Interviewer: A helical phenylalanine, set among leucines and alanines, marks this site on glutaredoxin-2 from Trichinella. Our starting point is a 76-residue minibinder.

The target sequence is: MGSAVSRKNMNVVLQEQLAKDPVVIYSKSTCPACIKTRQLLKDEKIPARFYELNQITGGNDIFKAVTSKTGWSTVPQIFICGKFVGGFSELLALQSAGFLSLMVNECYRDDLY

The starting binder is: MPKSKKENLKRYLRLLKKFKKKGKLTEEEKDLATALMLYFGIGDPRLARPIFENPEYFKELEEIIEEVKRRIKEEQ

Folding the sequences together gives this model.
Amino acid sequence: MGSAVSRKNMNVVLQEQLAKDPVVIYSKSTCPACIKTRQLLKDEKIPARFYELNQITGGNDIFKAVTSKTGWSTVPQIFICGKFVGGFSELLALQSAGFLSLMVNECYRDDLY
Amino acid sequence: MPKSKKENLKRYLRLLKKFKKKGKLTEEEKDLATALMLYFGIGDPRLARPIFENPEYFKELEEIIEEVKRRIKEEQ
């Protein structure tokens, strides 16, 4: 009973989180791939919002909502402009090919209007 | 970035066709193909890398090729 209501509320929370920040990562603070994700975004000077699911109230419910949305069961789960791009390997591929900054900057152009 | 969206879609199509024909890409080619798939939002992000590493995804590869061809025509 409470879990179903919690997931419904968490889907609203998730939608709001993804709309609020251009780059959003669902993360666990001790996960090596999550640590690498944080470092890559820091090195690229890309502002990013990390939800450390092992440290926040309701983190397990948020993770269930993210998993339901993406079909992935691991962290990190990375969103750019509200679009799921995968985990660290996918982020690294975007960065290595020179598309990461371009993709992020396209979010801000829409926000300027 | 100097290349147009149409030029980048054509780059992606060439990589997909190369993989279909030869069954392999270099790691740099896989990285570029992955990035292009994610940038254009084509297909399932869960398959961005595995499509080039696991032959069971042949049907998904064909679907992506047809979608890229369709997008190239629409960019004109």

How do they meet?

Designer: That phenylalanine is the target's F99, and the binder's second helix lies against it and its neighbours. The loop that follows reaches the target's W72 and F84. All structures and binding outcomes here are computed, not measured.

Interviewer: Compare each binder mutant with the parent sequence, meaning the best design so far. In helix 2, L38 rests on the target's V85, E90 and L94. Y39 lies against the target's F99, L102, M103 and E106, hydrogen bonding to the last. What is predicted for L38Y+Y39E?

Designer: Decline, and a large one, with no reliable bound structure. Glutamate probably suits that largely nonpolar patch poorly, and tyrosine may crowd position 38, but their effects can't be separated.

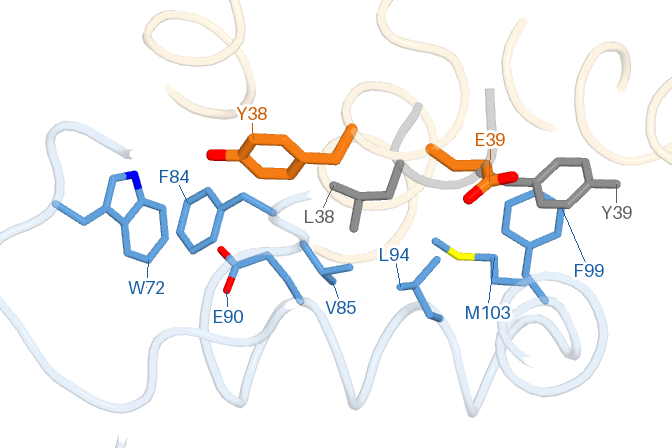
L38Y+Y39E near target V85, L94, F99 and M103, with old side chains gray, new ones orange and target residues blue. Here and below, any dashes link polar atoms that lie close in one sampled model; only those that persist from model to model count as bonds in the text.

Interviewer: The binder's A35, L36 and loop residue P45 touch the target's L94, F99 and F84, respectively. True or false: A35D+L36I+P45A is predicted to bind less well.

Designer: True, far less well, and no convincing complex emerges. Burying aspartate against a leucine is a plausible cause, though either other substitution could contribute.

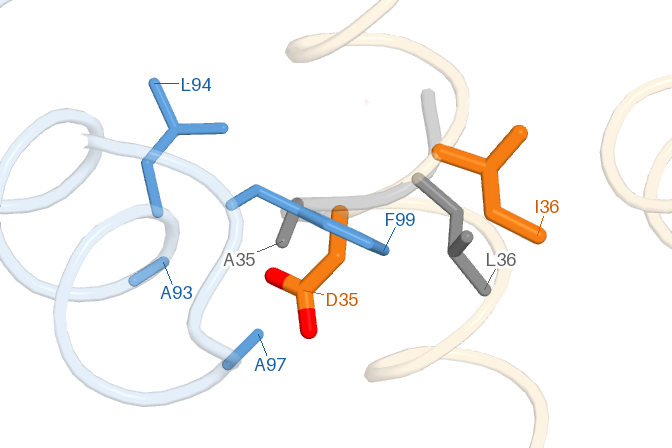
A35D+L36I beside target A93, L94, A97 and F99.

Interviewer: In the binder's loop, R46 hydrogen bonds to the target's T70 backbone and touches G71 and W72. Should I expect R46K to leave binding intact, or change it?

Designer: Expect it to stay about intact. Lysine keeps only the contact with target W72, suggesting the hydrogen bond is dispensable. The parent sequence stays.

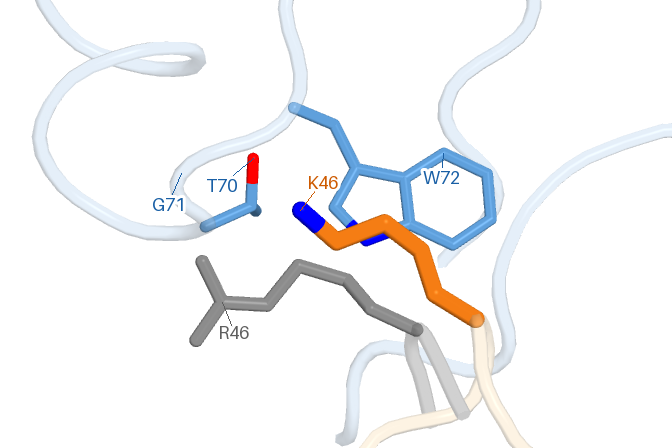
R46K beside target T70, G71 and W72.

Interviewer: N8, in binder helix 1, touches target F99, while A35 meets target L94 and R46 the loop around target W72. A verdict on the predicted effect of N8A+A35L+R46K?

Designer: Decline, a steep one, leaving the binder's placement uncertain. R46K is tolerated alone, so suspicion falls on the trimmed side chain at 8 or the added bulk at 35.

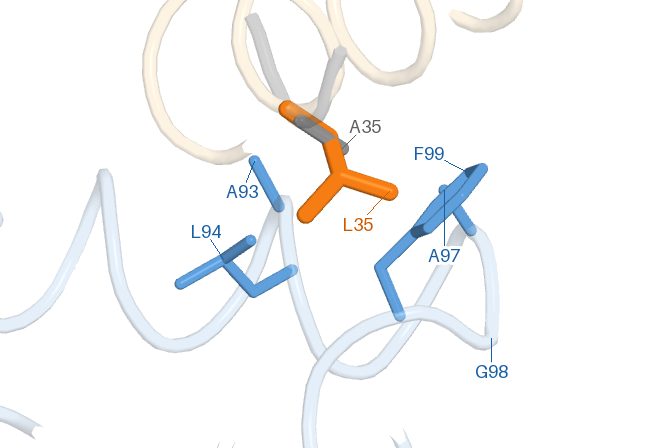
A35L, laid onto the earlier design's pose, near target A93, L94, A97 and F99.

Interviewer: L36Y+L38K replaces the leucine on target F99 and the one on target V85, E90 and L94. True or false: predicted binding weakens.

Designer: True, greatly, with no dependable pose. Lysine might seem a partner for target E90, but its charge would probably sit against the nonpolar V85 and L94. The tyrosine may also fit badly.

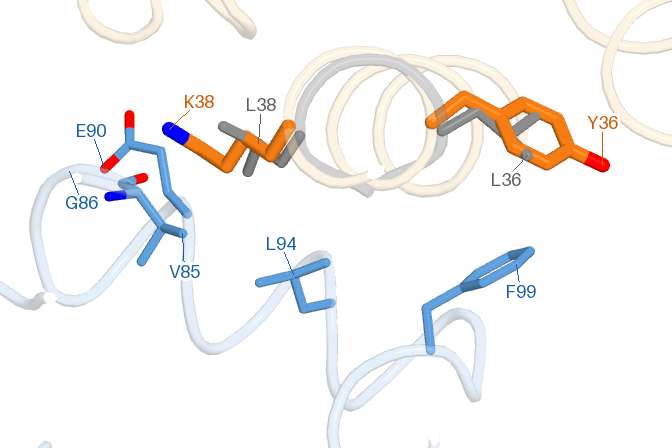
L36Y+L38K, laid onto the earlier design's pose, near target V85, E90, L94 and F99.

Interviewer: The binder's N8 and L36 both contact target F99. Does N8F+L36I preserve binding or change it?

Designer: It changes predicted binding, much for the worse, and no trustworthy complex forms. Both new residues are hydrophobic, so shape likely matters around F99 as well as greasiness.

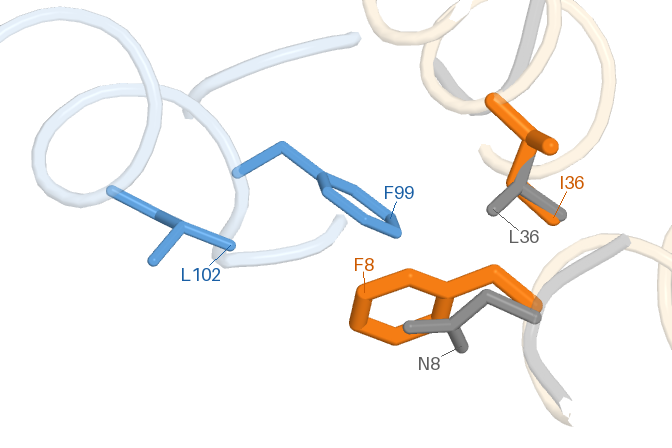
N8F+L36I beside target F99 and L102.

Interviewer: L32, in binder helix 2, only grazes the target's A97 and F99. Describe the prediction for L32N.

Designer: Decline. Asparagine still brushes target A97 but loses F99. A shorter, polar side chain may cover this nonpolar edge less well.

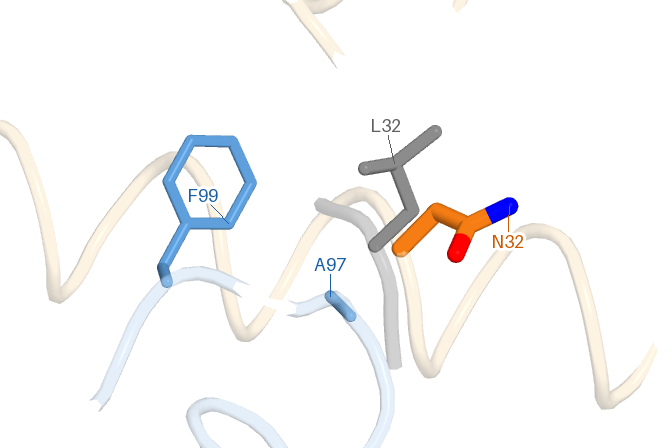
L32N beside target A97 and F99.

Interviewer: R46W replaces the arginine lying along the target's T70, G71 and W72. True or false: the modelled binder no longer holds as well.

Designer: False; it is predicted to bind about as well, and the parent sequence stays. Like lysine, tryptophan rests against target W72, so positive charge seems unnecessary here.

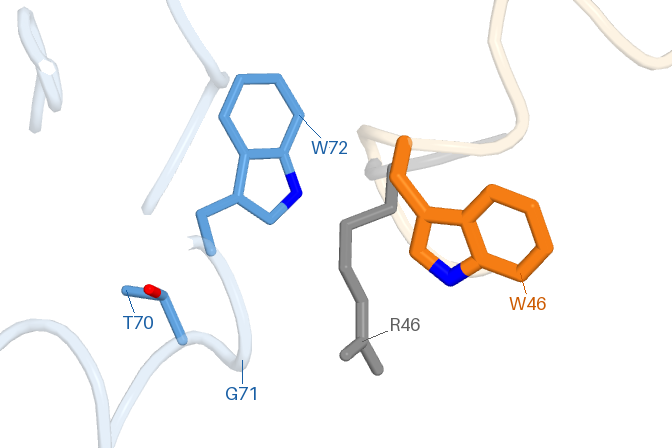
R46W beside target T70, G71 and W72.

Interviewer: The binder's M1 has no lasting contact, while A35 and L36 meet target L94 and F99. Should I expect M1H+A35N+L36H to alter binding?

Designer: Yes, expect it to be far worse, without a credible bound arrangement. More polar side chains at 35 and 36 probably give up favorable contact with water and get little back from that hydrophobic surface.

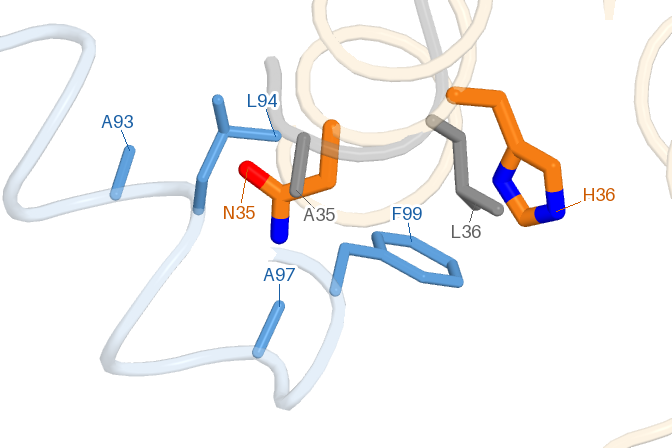
A35N+L36H beside target A93, L94, A97 and F99.

Interviewer: M1P+A48S+Y57P changes two loop residues and A48 in helix 3, none in steady contact with the target. Your prediction?

Designer: Improvement. This becomes the parent sequence. The new S48 touches target E90 and hydrogen bonds to it, while binder R46 trades contact with target G71 for F84. A hydroxyl meeting a carboxylate could explain the gain, but the prolines, though they make no steady contact, might help by stiffening the binder.

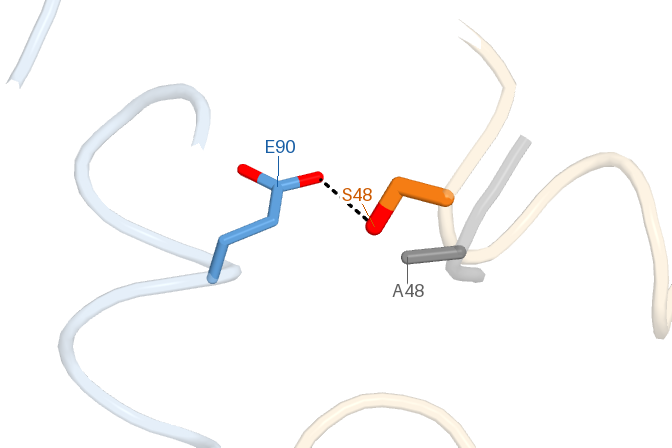
A48S beside target E90.

Interviewer: K5, in binder helix 1, skims target E106, and A35 sits on target L94. True or false: K5R+A35F is predicted to bind less well than the new parent sequence.

Designer: True, by a wide margin, and its position on the target is unresolved. K5R keeps the charge, so the likelier problem is a large ring in a space suited to a methyl group.

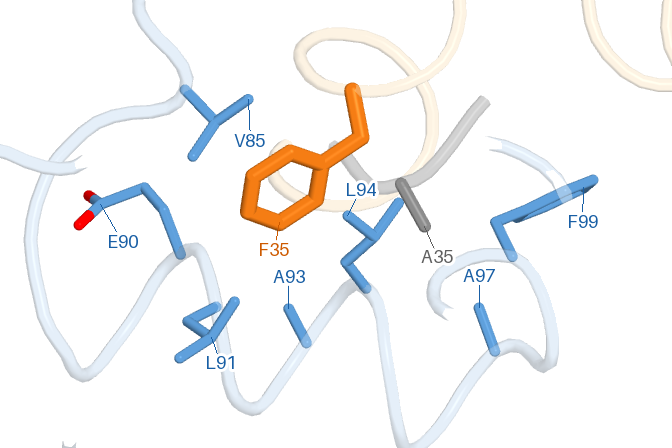
A35F among target V85, E90, A93, L94 and F99.

Interviewer: The binder's L36 touches target F99, while P1 and helix 3's F52 have no stable contact. Does P1M+L36M+F52R leave binding intact?

Designer: No, predicted binding worsens. Methionine still meets target F99, but binder S48 loses its hydrogen bond to target E90, and binder R46 no longer presses against target T70 and F84. The binder may shift subtly, though no single substitution can be blamed.

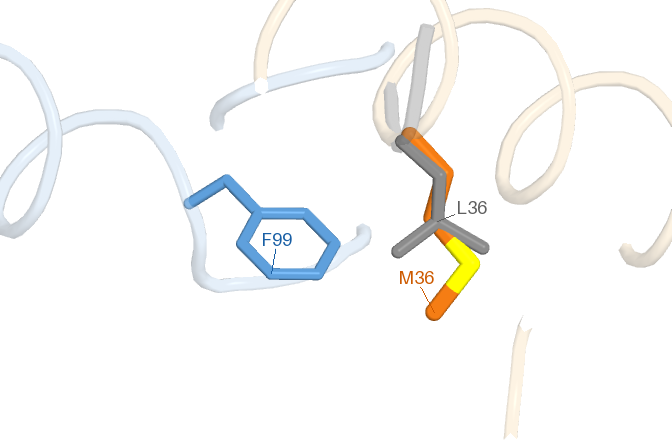
L36M beside target F99.

Interviewer: T34, in binder helix 2, leans on target A93. A verdict on the predicted consequence of T34I?

Designer: Improvement, and it is carried forward. Isoleucine itself only grazes target E90. However, binder R49 now forms a salt bridge with E90, while binder S48 loses its contacts there. The benefit seems indirect, perhaps a small repositioning that brings opposite charges together.

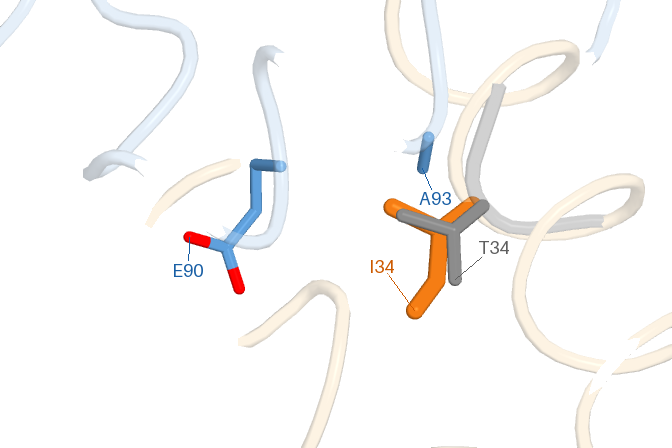
T34I beside target E90 and A93.

Interviewer: R11, in binder helix 1, brushes target F99, and A35 and L36 rest on target L94 and F99. True or false: R11L+A35K+L36M lowers predicted binding.

Designer: True, sharply, and no clear pose remains. L36M retains a bound structure in another mutant, so I suspect the long, charged lysine at 35, without excluding R11L.

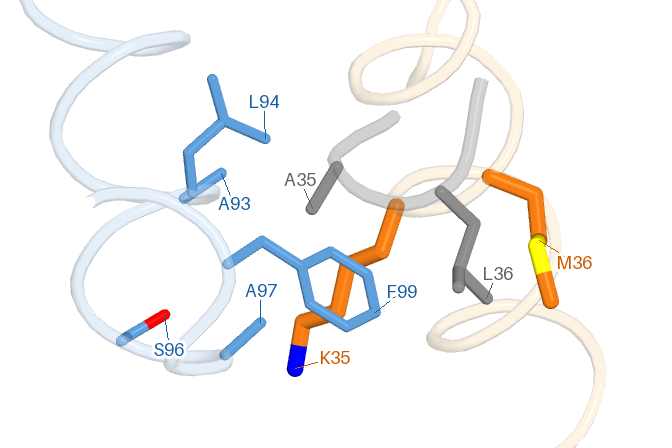
A35K+L36M near target A93, L94, A97 and F99.

Interviewer: R49, in binder helix 3, makes that salt bridge with target E90. Should I expect R49E to leave binding intact, or change it?

Designer: Expect a change for the worse. Two negative charges now sit close together. Binder S48 regains its hydrogen bond to target E90, and binder I34 settles against target A93, but these apparently don't make up for turning attraction into repulsion.

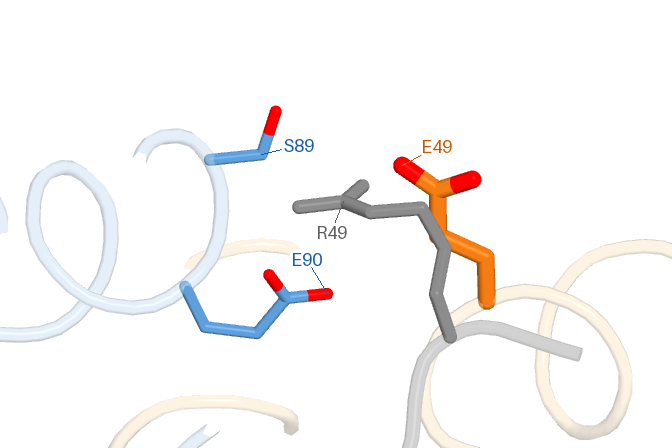
R49E beside target S89 and E90.

Interviewer: The binder's R11 lightly touches target F99, and L32 skims target A97 and F99. Sum up the prediction for R11Y+L32R.

Designer: Improvement, making this the parent sequence. Y11 has no steady contact, but R32 lies against target A97, and binder A35 gains contact with target F99. Arginine's long carbon stem may cover this edge as the short asparagine could not, with its charge left in water. Neither substitution appears alone, so the credit is uncertain.

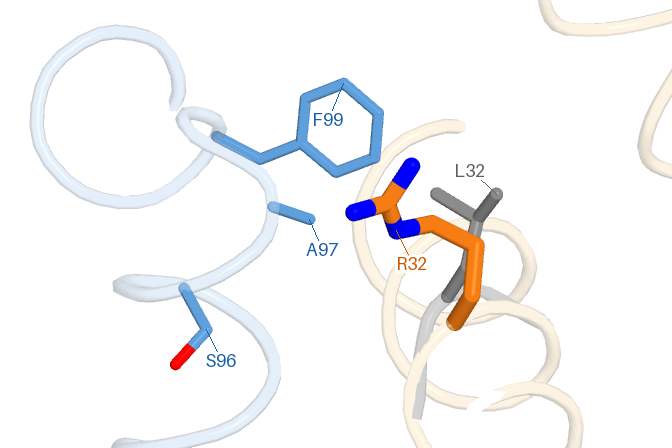
L32R beside target S96, A97 and F99.

Interviewer: The binder's L36 meets target F99, R49 pairs with target E90, and V68 in helix 4 has no regular contact. True or false: L36M+R49P+V68A is predicted to bind less well.

Designer: True, far less well. Methionine keeps the contact with target F99 and A68 still has none, but proline scarcely reaches target E90. The lost salt bridge probably matters. Proline may also distort helix 3, and V68A could loosen the binder's fold.

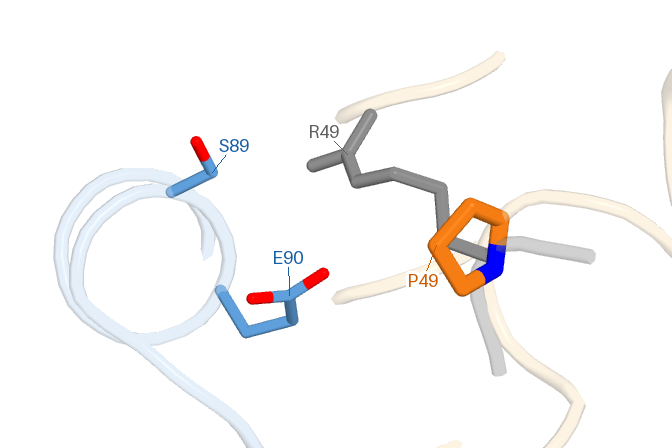
R49P beside target S89 and E90.

Interviewer: Which design comes out best overall?

Designer: The one carrying M1P+R11Y+L32R+T34I+A48S+Y57P. It is predicted to bind far better than the start, with a confidently modelled interface.

Its sequence is: PPKSKKENLKYYLRLLKKFKKKGKLTEEEKDRAIALMLYFGIGDPRLSRPIFENPEPFKELEEIIEEVKRRIKEEQ

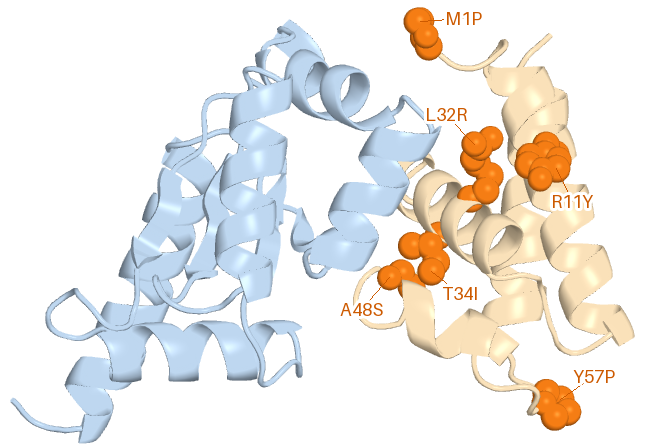
The whole final complex, with the target pale blue, the binder pale orange and side chains that differ from the start as orange spheres.

Interviewer: So what does this target want from a binder?

Designer: The predictions favor a closely fitted, mostly nonpolar face on helix 2. That means a small A35 against the target's A93, L94 and F99, with L36 on target F99 and L38 on target V85, E90 and L94. The binder's Y39 offers a ring to target F99, L102 and M103, and a hydrogen bond to E106.

Around that core, they favor a positive residue at binder position 49 to pair with target E90, and probably a long side chain at 32 over target A97. The binder's N8 and D31 add contacts with target F99 and A93, respectively. Binder R46 touches target T70 and F84 and makes a backbone hydrogen bond with W72, though lysine and tryptophan serve about equally in the starting design.

The predictions argue against asparagine at 32, and against a negative charge or, less certainly, proline at 49. They also disfavor larger or polar residues at 35, charges at 38 or 39, and reshaping 8 or 36. Those last warnings come from combined substitutions, so they apply most firmly to the group: keep the hydrophobic core as it is, and look for gains around its rim.